The target was a DUF6993 domain-containing protein from Arthrobacter.

Target sequence: MPATTETAEPAVQTAEASAVEVAERHVRDQLEKLAASSPRPNESQMLKAMTAAGFAEDDIEVSADITPTGLAVDAIEAAAPVDEQCIIGQVREGEVAMSVLPVLPGGNCFVGNGS

Starting antibody Fv, with the heavy and light chains each numbered sequentially: VH: QVQLVQSGAEVKKPGSSVKVSCKASGYTLNKYGLHWVRQAPGQGLEWIGYIYPKYGSIEYNQKFKDKATITADESTNTAYMELSSLRSEDTAVYYCAREKRGLSYWGQGTLVTVSS VL: DIQMTQSPSTLSASVGDRVTITCSASSSVYNLHWYQQKPGKAPKLLIYTNSYLQSGVPARFSGSGSGTEFTLTISSLQPDDFATYYCHQRYGPLSTFGQGTKVEVK

Predicted complex (target, then binder):
Amino acid sequence: MPATTETAEPAVQTAEASAVEVAERHVRDQLEKLAASSPRPNESQMLKAMTAAGFAEDDIEVSADITPTGLAVDAIEAAAPVDEQCIIGQVREGEVAMSVLPVLPGGNCFVGNGS
Amino acid sequence: QVQLVQSGAEVKKPGSSVKVSCKASGYTLNKYGLHWVRQAPGQGLEWIGYIYPKYGSIEYNQKFKDKATITADESTNTAYMELSSLRSEDTAVYYCAREKRGLSYWGQGTLVTVSS
Amino acid sequence: DIQMTQSPSTLSASVGDRVTITCSASSSVYNLHWYQQKPGKAPKLLIYTNSYLQSGVPARFSGSGSGTEFTLTISSLQPDDFATYYCHQRYGPLSTFGQGTKVEVK
């Protein structure tokens, strides 16, 4: 296992928090702040939280915030790519859940999510 | 299909202003971020700012905050950048570009020449 | 504001050479894009989001890296590849280009 020589450089301290781990932490922090004041946020609020976490608006995908009948959904998700991973954050009734999944072909995070 | 067509070259005197247009076709302007980028003769690319009308977002590079004003007119599917108080250092090609995972579509550029 | 530094500023190369251009960010960024520009023309997107090849771009171009260090590689330089290359980052609402790398005939 030649890849196990990980105990090497001072730069490892900053590299131990991979870009994915850093992004996940930033997204969690921003979504927790949002959920505390808005337990059922809309698309615009999710987008602003993701931008505050450091993502460009054009890299952010947000799930639908309204059901077909016009009622607010119980949970809303936002996602953005880092490397080949999607950082996905969900707000559901004031609770934040995070996940990290591989990007889809072409770098998108949600199937059929586009504008 | 997607195209950004900019207004023609301008020759301006110092102290005047210029308004460059960027007409989009093949998509609805307000659905994507649209950026302005300049390039002085022999120099690199310099980001000026962007507008994302769907979200009401307008942001500027701090260097250009008092120089450039970016707007969009959805009825004509056209974005604009106005440059004020022109100086010779503002001589450059000015590009508009649409963002979707990078700046994937660019206008042809508009040369603004500022000379006395 | 995040500063982007490309290396080298100028590179002399021959057709067939492997060319490597680096871009260093002053602090961590998530995603970086690469552009090619020829004289008198608008820039052209080559690589988006670190490593994804834009449609219509030859497979000899590749991007890699994350965090603060990113690399554009041309595996076997072709005559059409003599141009200036720029890296480009977005962090939140702000954006920065590197100063450019000119690839010219040796």

All structures were computed rather than measured, as was every verdict on whether an edit helped, harmed or preserved binding.

The first step changed light tyrosine 30 to proline and light asparagine 31 to lysine, and computed binding fell sharply. Light Tyr30, in CDR-L1, had rested against the target's Ala23, Gly54, Phe55 and Val82 while hydrogen bonding to His26 and the Ala53 backbone. Light Asn31 had bonded to the backbone of target Pro81. The variant could not be placed reliably, so neither edit could be singled out, although proline would both remove the aromatic surface and constrain the loop. The starting design remained the baseline.

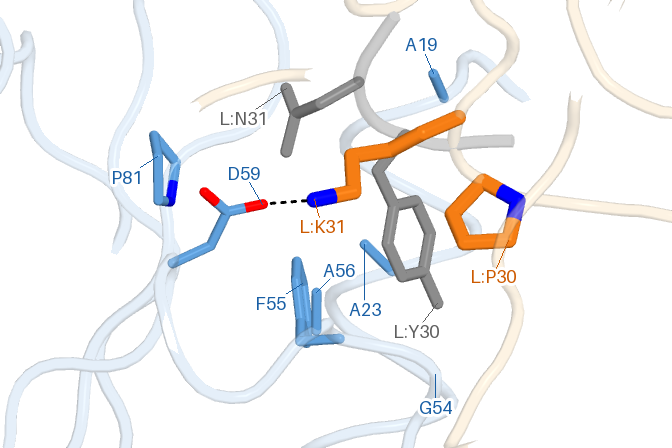
Light tyrosine 30 to proline and asparagine 31 to lysine near target Ala23, Phe55 and Pro81, with old side chains gray, new ones orange and target residues blue. The close-ups each come from a single predicted structure, whose polar contacts are dashed; the text follows the consensus of the predictions, so the two can differ.

Changing heavy tyrosine 55 to phenylalanine was predicted to weaken binding greatly and was discarded. This CDR-H2 tyrosine had leaned on target Leu47 and hydrogen bonded to Glu43. Phenylalanine lacks the hydroxyl that a carboxylate can engage, which probably contributed, but no dependable pose emerged to explain so large a loss.

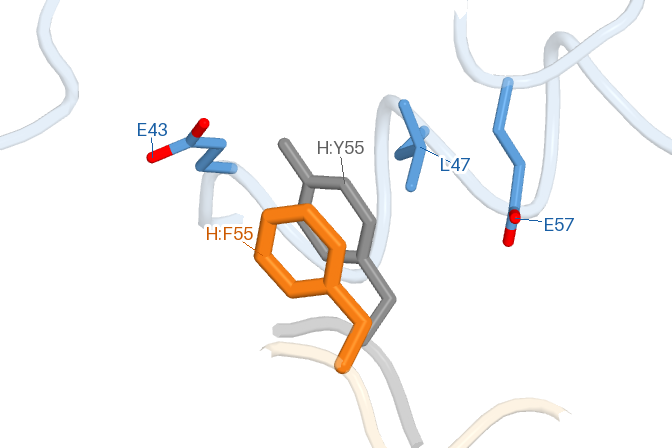
Heavy tyrosine 55 to phenylalanine, laid onto the earlier pose, with target Glu43 and Leu47.

With heavy serine 57 changed to threonine and light arginine 90 to glutamine, predicted binding was essentially unchanged. Threonine kept the serine's hydrogen bond to target Glu57 and added some packing there, while glutamine lay against target Ala56 as arginine had. Light Tyr91 also gained a bond to target His26. Both replacements apparently filled the old roles, and the baseline stood.

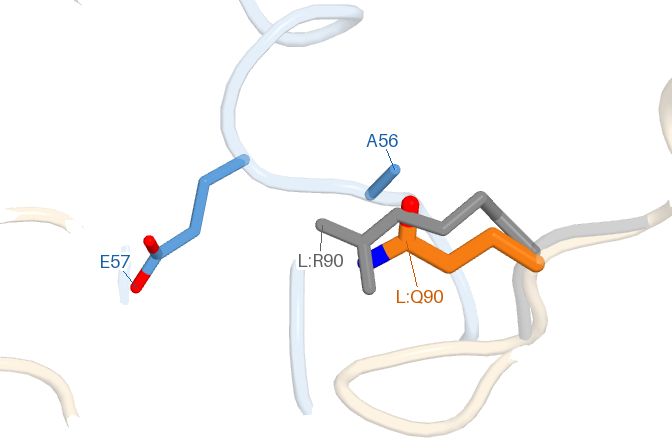
Light arginine 90 to glutamine beside target Ala56 and Glu57.

The modelled interaction became much weaker when light arginine 90 was changed to phenylalanine and light tyrosine 91 to glycine. These CDR-L3 residues had covered the target's Ala56 and Gly54, respectively. Glycine offers no side chain and may have loosened the loop, but the pose was too uncertain to apportion the loss. Neither edit was kept.

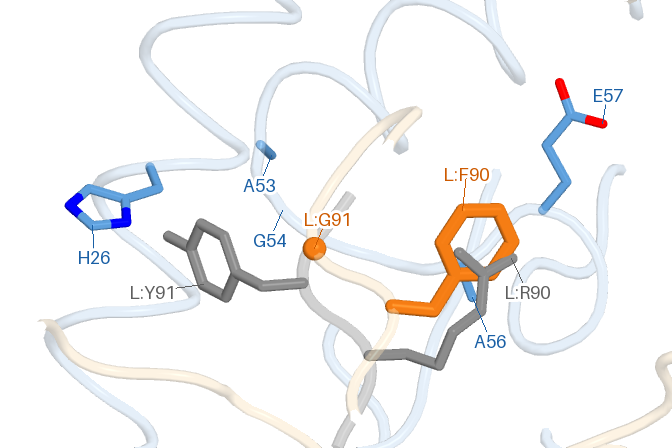
Light arginine 90 to phenylalanine and tyrosine 91 to glycine near target Gly54 and Ala56.

The edit of light tyrosine 30 to phenylalanine was predicted to be neutral and was not adopted. The ring still touched the target's Ala23, Gly54, Phe55 and Val82, while the hydrogen bonds to His26 and Ala53 disappeared. Packing into this largely nonpolar patch therefore seemed to matter more than the hydroxyl.

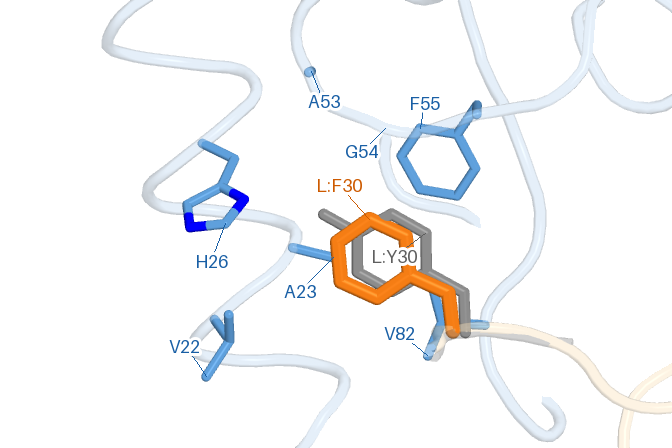
Light tyrosine 30 to phenylalanine among target Ala23, His26, Phe55 and Val82.

Changing light tyrosine 91 to tryptophan improved predicted binding. Tyrosine had lain against target Gly54, whereas the broader indole reached His26 as well. A glycine leaves its backbone exposed to a flat ring, and fuller coverage of this surface plausibly accounted for the gain. This design became the baseline.

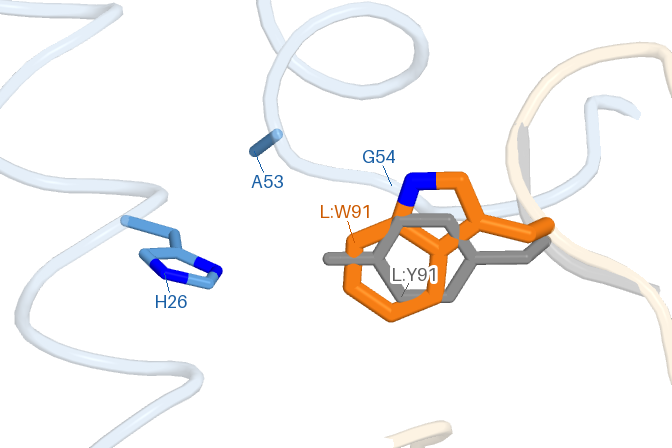
Light tyrosine 91 to tryptophan beside target His26 and Gly54.

Computed binding went down when light glycine 92 was changed to alanine. The backbone hydrogen bond to target Gly54 survived, and the alanine added contact with Gly54 and Phe55. However, light Arg90 lost a salt bridge that it made to target Asp58 in the baseline. Even a methyl group may have disturbed how the loop sat, and glycine was retained.

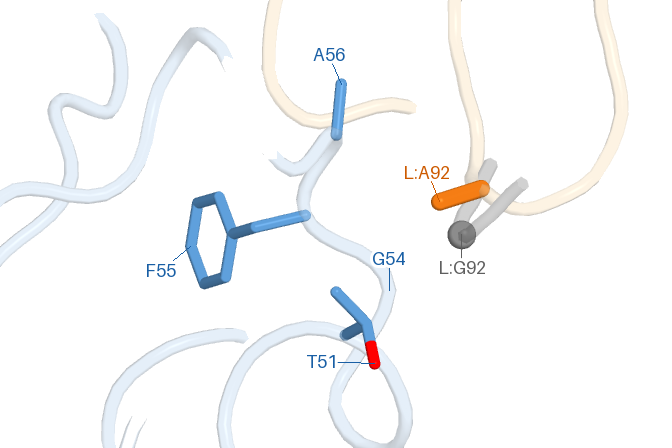
Light glycine 92 to alanine next to target Gly54 and Phe55.

The next step, heavy glutamate 99 to glycine with light proline 93 to aspartate, was predicted to strengthen binding. The CDR-H3 glutamate had pressed its negative charge against target Asp58, and glycine removed that conflict. Heavy Arg101 gained a backbone hydrogen bond to target Asp59, though heavy Gly33 lost one to Asp58. Light Pro93 had only grazed target Thr51, and its replacement put a like charge near Glu57. Relief of repulsion at Asp58 was thus the likelier benefit, but the edits were not tested separately. Both entered the baseline.

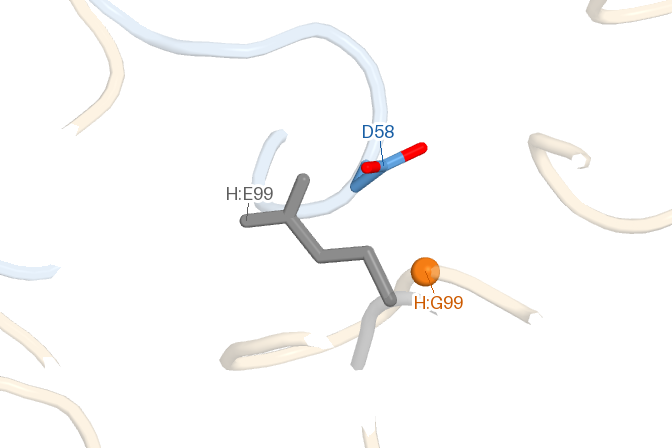
Heavy glutamate 99 to glycine beside target Asp58.

Predicted binding was reduced by changing heavy tyrosine 55 to leucine and light serine 51 to lysine, so both were dropped. Leucine still met target Leu47 but gave up Glu43, and lysine found no stable partner where serine had bonded to target Asp83. Heavy-chain bonds to the target's Asp58, Asp59 and Asn108 also vanished. The result again suggested a role for the heavy Tyr55 hydroxyl, although its absence alone could not explain why phenylalanine had fared so much worse.

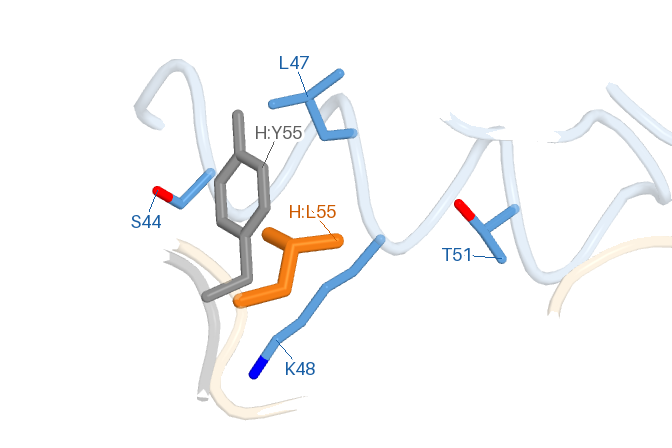
Heavy tyrosine 55 to leucine near target Leu47 and Thr51, with the old binder laid onto the new pose.

Light arginine 90 to tyrosine left computed binding about level. Tyrosine preserved the packing on target Ala56 and replaced the salt bridge to Asp58 with a hydrogen bond. A neutral donor apparently served as well as a positive charge, and the baseline kept its arginine.

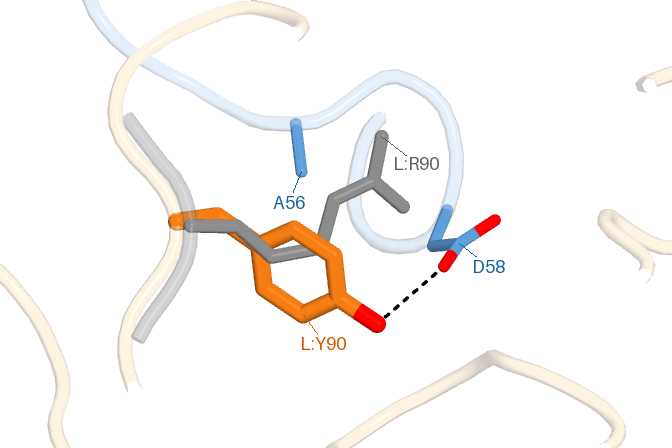
Light arginine 90 to tyrosine with target Ala56 and Asp58.

When light leucine 32 was changed to valine and light tyrosine 52 to phenylalanine, the modelled interaction grew stronger. Neither residue at position 32 touched the target consistently, and phenylalanine lay against the target's Glu84 and Val103 just as tyrosine had. The new contacts arose nearby in CDR-L2, where light Asn50 bonded to target Asp83 and light Ser51 to Glu84. The edits may have acted indirectly by settling this loop, and they were carried forward together.

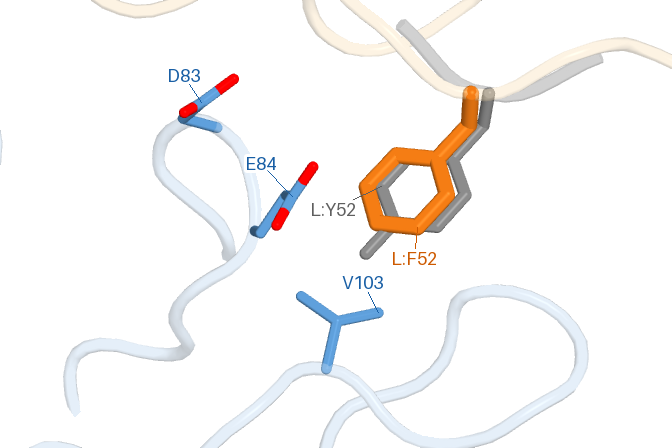
Light tyrosine 52 to phenylalanine beside target Glu84 and Val103.

Changing light phenylalanine 52 to arginine and light arginine 90 to glutamine was predicted to be neutral. The new arginine kept the ring's contacts and added a salt bridge to target Glu84 and a bond to the Pro105 backbone. Glutamine exchanged the salt bridge with target Asp58 for a hydrogen bond, while heavy-chain bonds to the target's Gly106, Asn108 and Ser115 were lost. Gains and losses may have cancelled, and the baseline was unaltered.

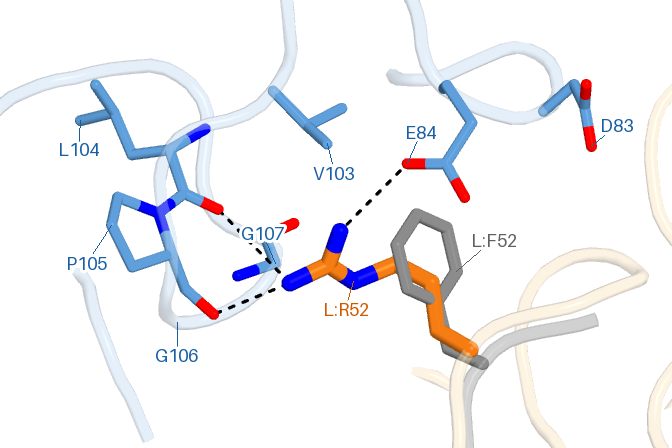
Light phenylalanine 52 to arginine near target Glu84, Val103 and Pro105.

Heavy tyrosine 52 to phenylalanine, combined with heavy serine 57 to leucine, lowered computed binding and was set aside. The ring continued to pack on target Glu57, but leucine could not reproduce the serine's hydrogen bond to that residue and merely brushed Leu47. The light-chain bonds to target Asp83 and Glu84 also disappeared. Since threonine had been tolerated, the missing hydroxyl at heavy position 57 was a plausible cause.

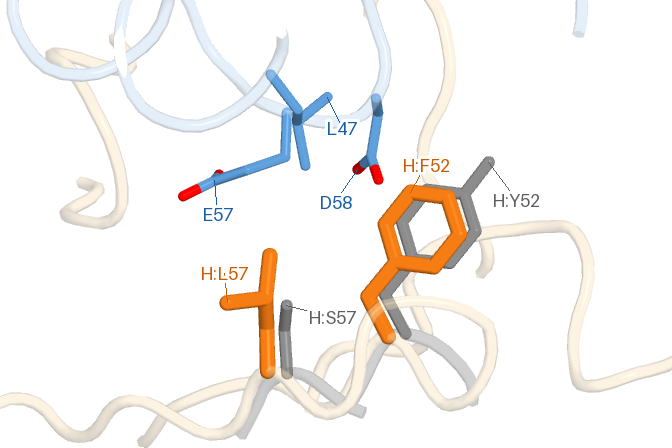
Heavy tyrosine 52 to phenylalanine and serine 57 to leucine near target Leu47 and Glu57.

The pairing of heavy lysine 31 to asparagine with light tyrosine 30 to isoleucine was predicted to be deleterious. Heavy position 31 had no steady target contact in either form. Isoleucine retained the target's Ala23, Gly54 and Phe55 but lost Val82 and the tyrosine's hydrogen bonds. Other light residues took up Val82, while heavy Lys54 and Tyr55 released target Glu43. As phenylalanine had managed without those hydrogen bonds, losing the ring was the likelier problem. The baseline was kept.

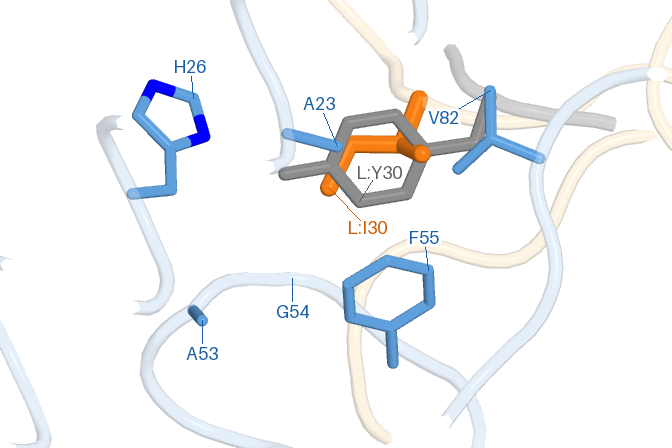
Light tyrosine 30 to isoleucine among target Ala23, Gly54, Phe55 and Val82.

Predicted binding held steady after light aspartate 93 was changed to asparagine. The amide packed against target Glu57 without the aspartate's like charge, which suggested that this repulsion had cost little. Aspartate stayed in the baseline.

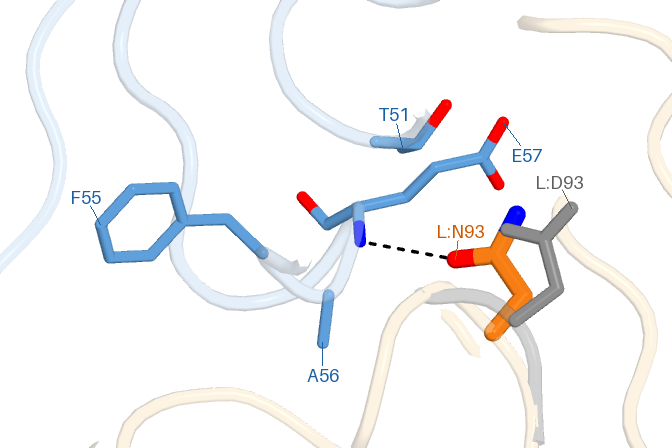
Light aspartate 93 to asparagine beside target Glu57.

A step changing light threonine 49 to lysine and light glycine 92 to leucine made the modelled interaction far weaker. Threonine had touched the target's Pro81 and Asp83, whereas lysine kept Pro81 and reached toward Asp59 and Gly107, with which heavy Arg101 lost contacts. Leucine met target Ala52 and forfeited the backbone bond to Gly54. Crowding at either site could have contributed, and neither edit was retained.

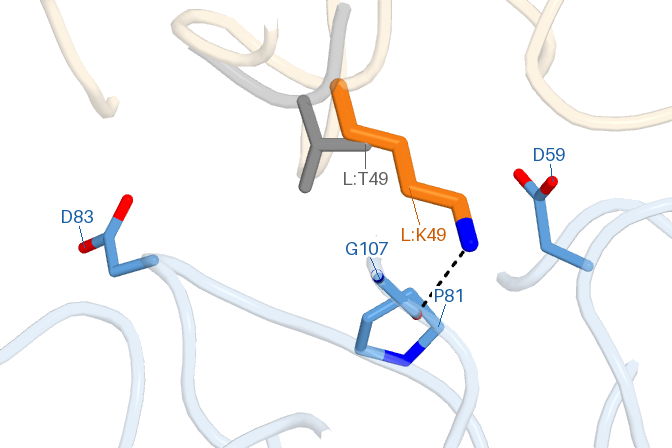
Light threonine 49 to lysine among target Asp59, Pro81, Asp83 and Gly107.

Changing heavy tyrosine 50 to asparagine and light glycine 92 to valine was predicted to weaken binding. The shorter asparagine lost the tyrosine's hydrogen bond to target Glu57. Valine, like alanine, kept the backbone bond to target Gly54 and added packing, again without apparent benefit. Either edit might have been responsible, and the baseline stood.

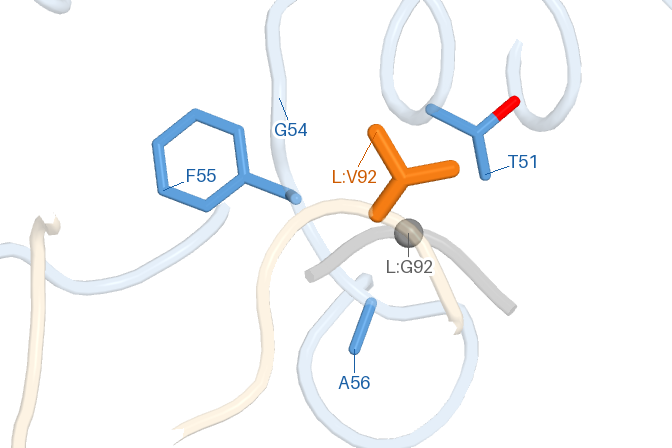
Light glycine 92 to valine next to target Gly54 and Phe55.

With heavy lysine 31 changed to arginine and heavy arginine 101 to leucine, computed binding barely moved. Position 31 still lacked a steady target contact. Leucine kept the backbone bond to target Asp59 and the packing on Gly107, and also packed on Asp59, but lost the bonds to Gly106 and Asn108. Neighbouring heavy Lys100 engaged target Asn108 instead, perhaps compensating. The edits were not adopted.

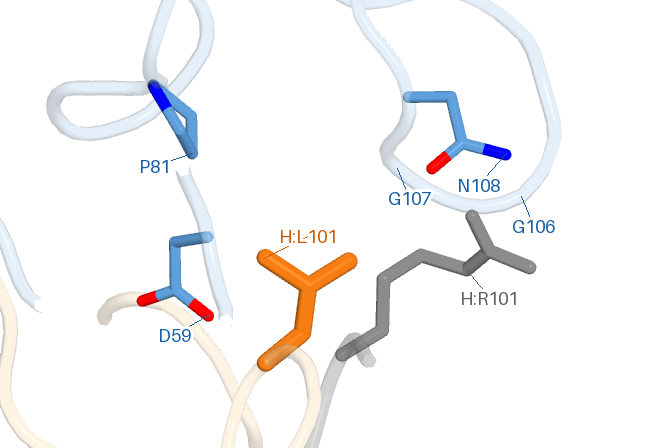
Heavy arginine 101 to leucine near target Asp59, Gly107 and Asn108.

The best design overall carried heavy glutamate 99 to glycine and, in the light chain, leucine 32 to valine, tyrosine 52 to phenylalanine, tyrosine 91 to tryptophan and proline 93 to aspartate. Its interface was modelled with confidence, and its predicted binding was far stronger than at the start.

Final sequence: VH: QVQLVQSGAEVKKPGSSVKVSCKASGYTLNKYGLHWVRQAPGQGLEWIGYIYPKYGSIEYNQKFKDKATITADESTNTAYMELSSLRSEDTAVYYCARGKRGLSYWGQGTLVTVSS VL: DIQMTQSPSTLSASVGDRVTITCSASSSVYNVHWYQQKPGKAPKLLIYTNSFLQSGVPARFSGSGSGTEFTLTISSLQPDDFATYYCHQRWGDLSTFGQGTKVEVK

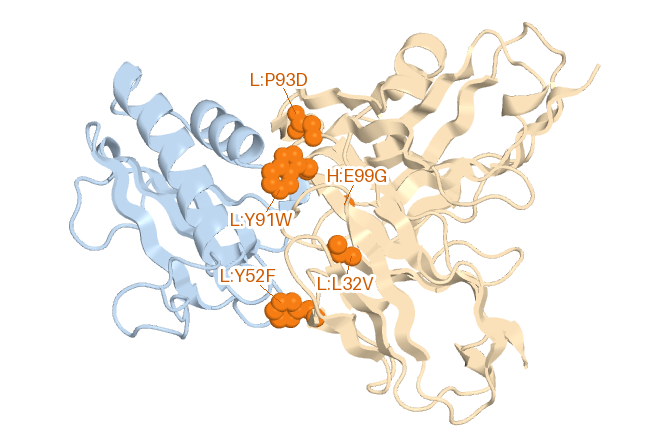
The final complex, with the target pale blue, the binder pale orange and side chains that differ from the start as orange spheres.

Taken together, the predictions favored aromatic cover for the target surface formed by Ala23, His26, Gly54, Phe55 and Val82, with tyrosine or phenylalanine at light 30 and tryptophan at light 91. Beside them, they favored glycine at light 92, bonded backbone to backbone with target Gly54. The target's acidic residues were best met by hydrogen bond donors: heavy Tyr55 for Glu43, heavy Tyr50 and a small hydroxyl residue at heavy 57 for Glu57, and light Asn50 and Ser51 for Asp83 and Glu84, although most of these were tested only in combination or not at all. Light 52, 90 and 93 and heavy 101 allowed some variety, and extra salt bridges brought no assured gain. The predictions argued against placing an acid next to target Asp58, stripping the hydroxyls that faced Glu43 and Glu57, removing the rings at light 30 and 91, or adding any of the tested side chains at light 92.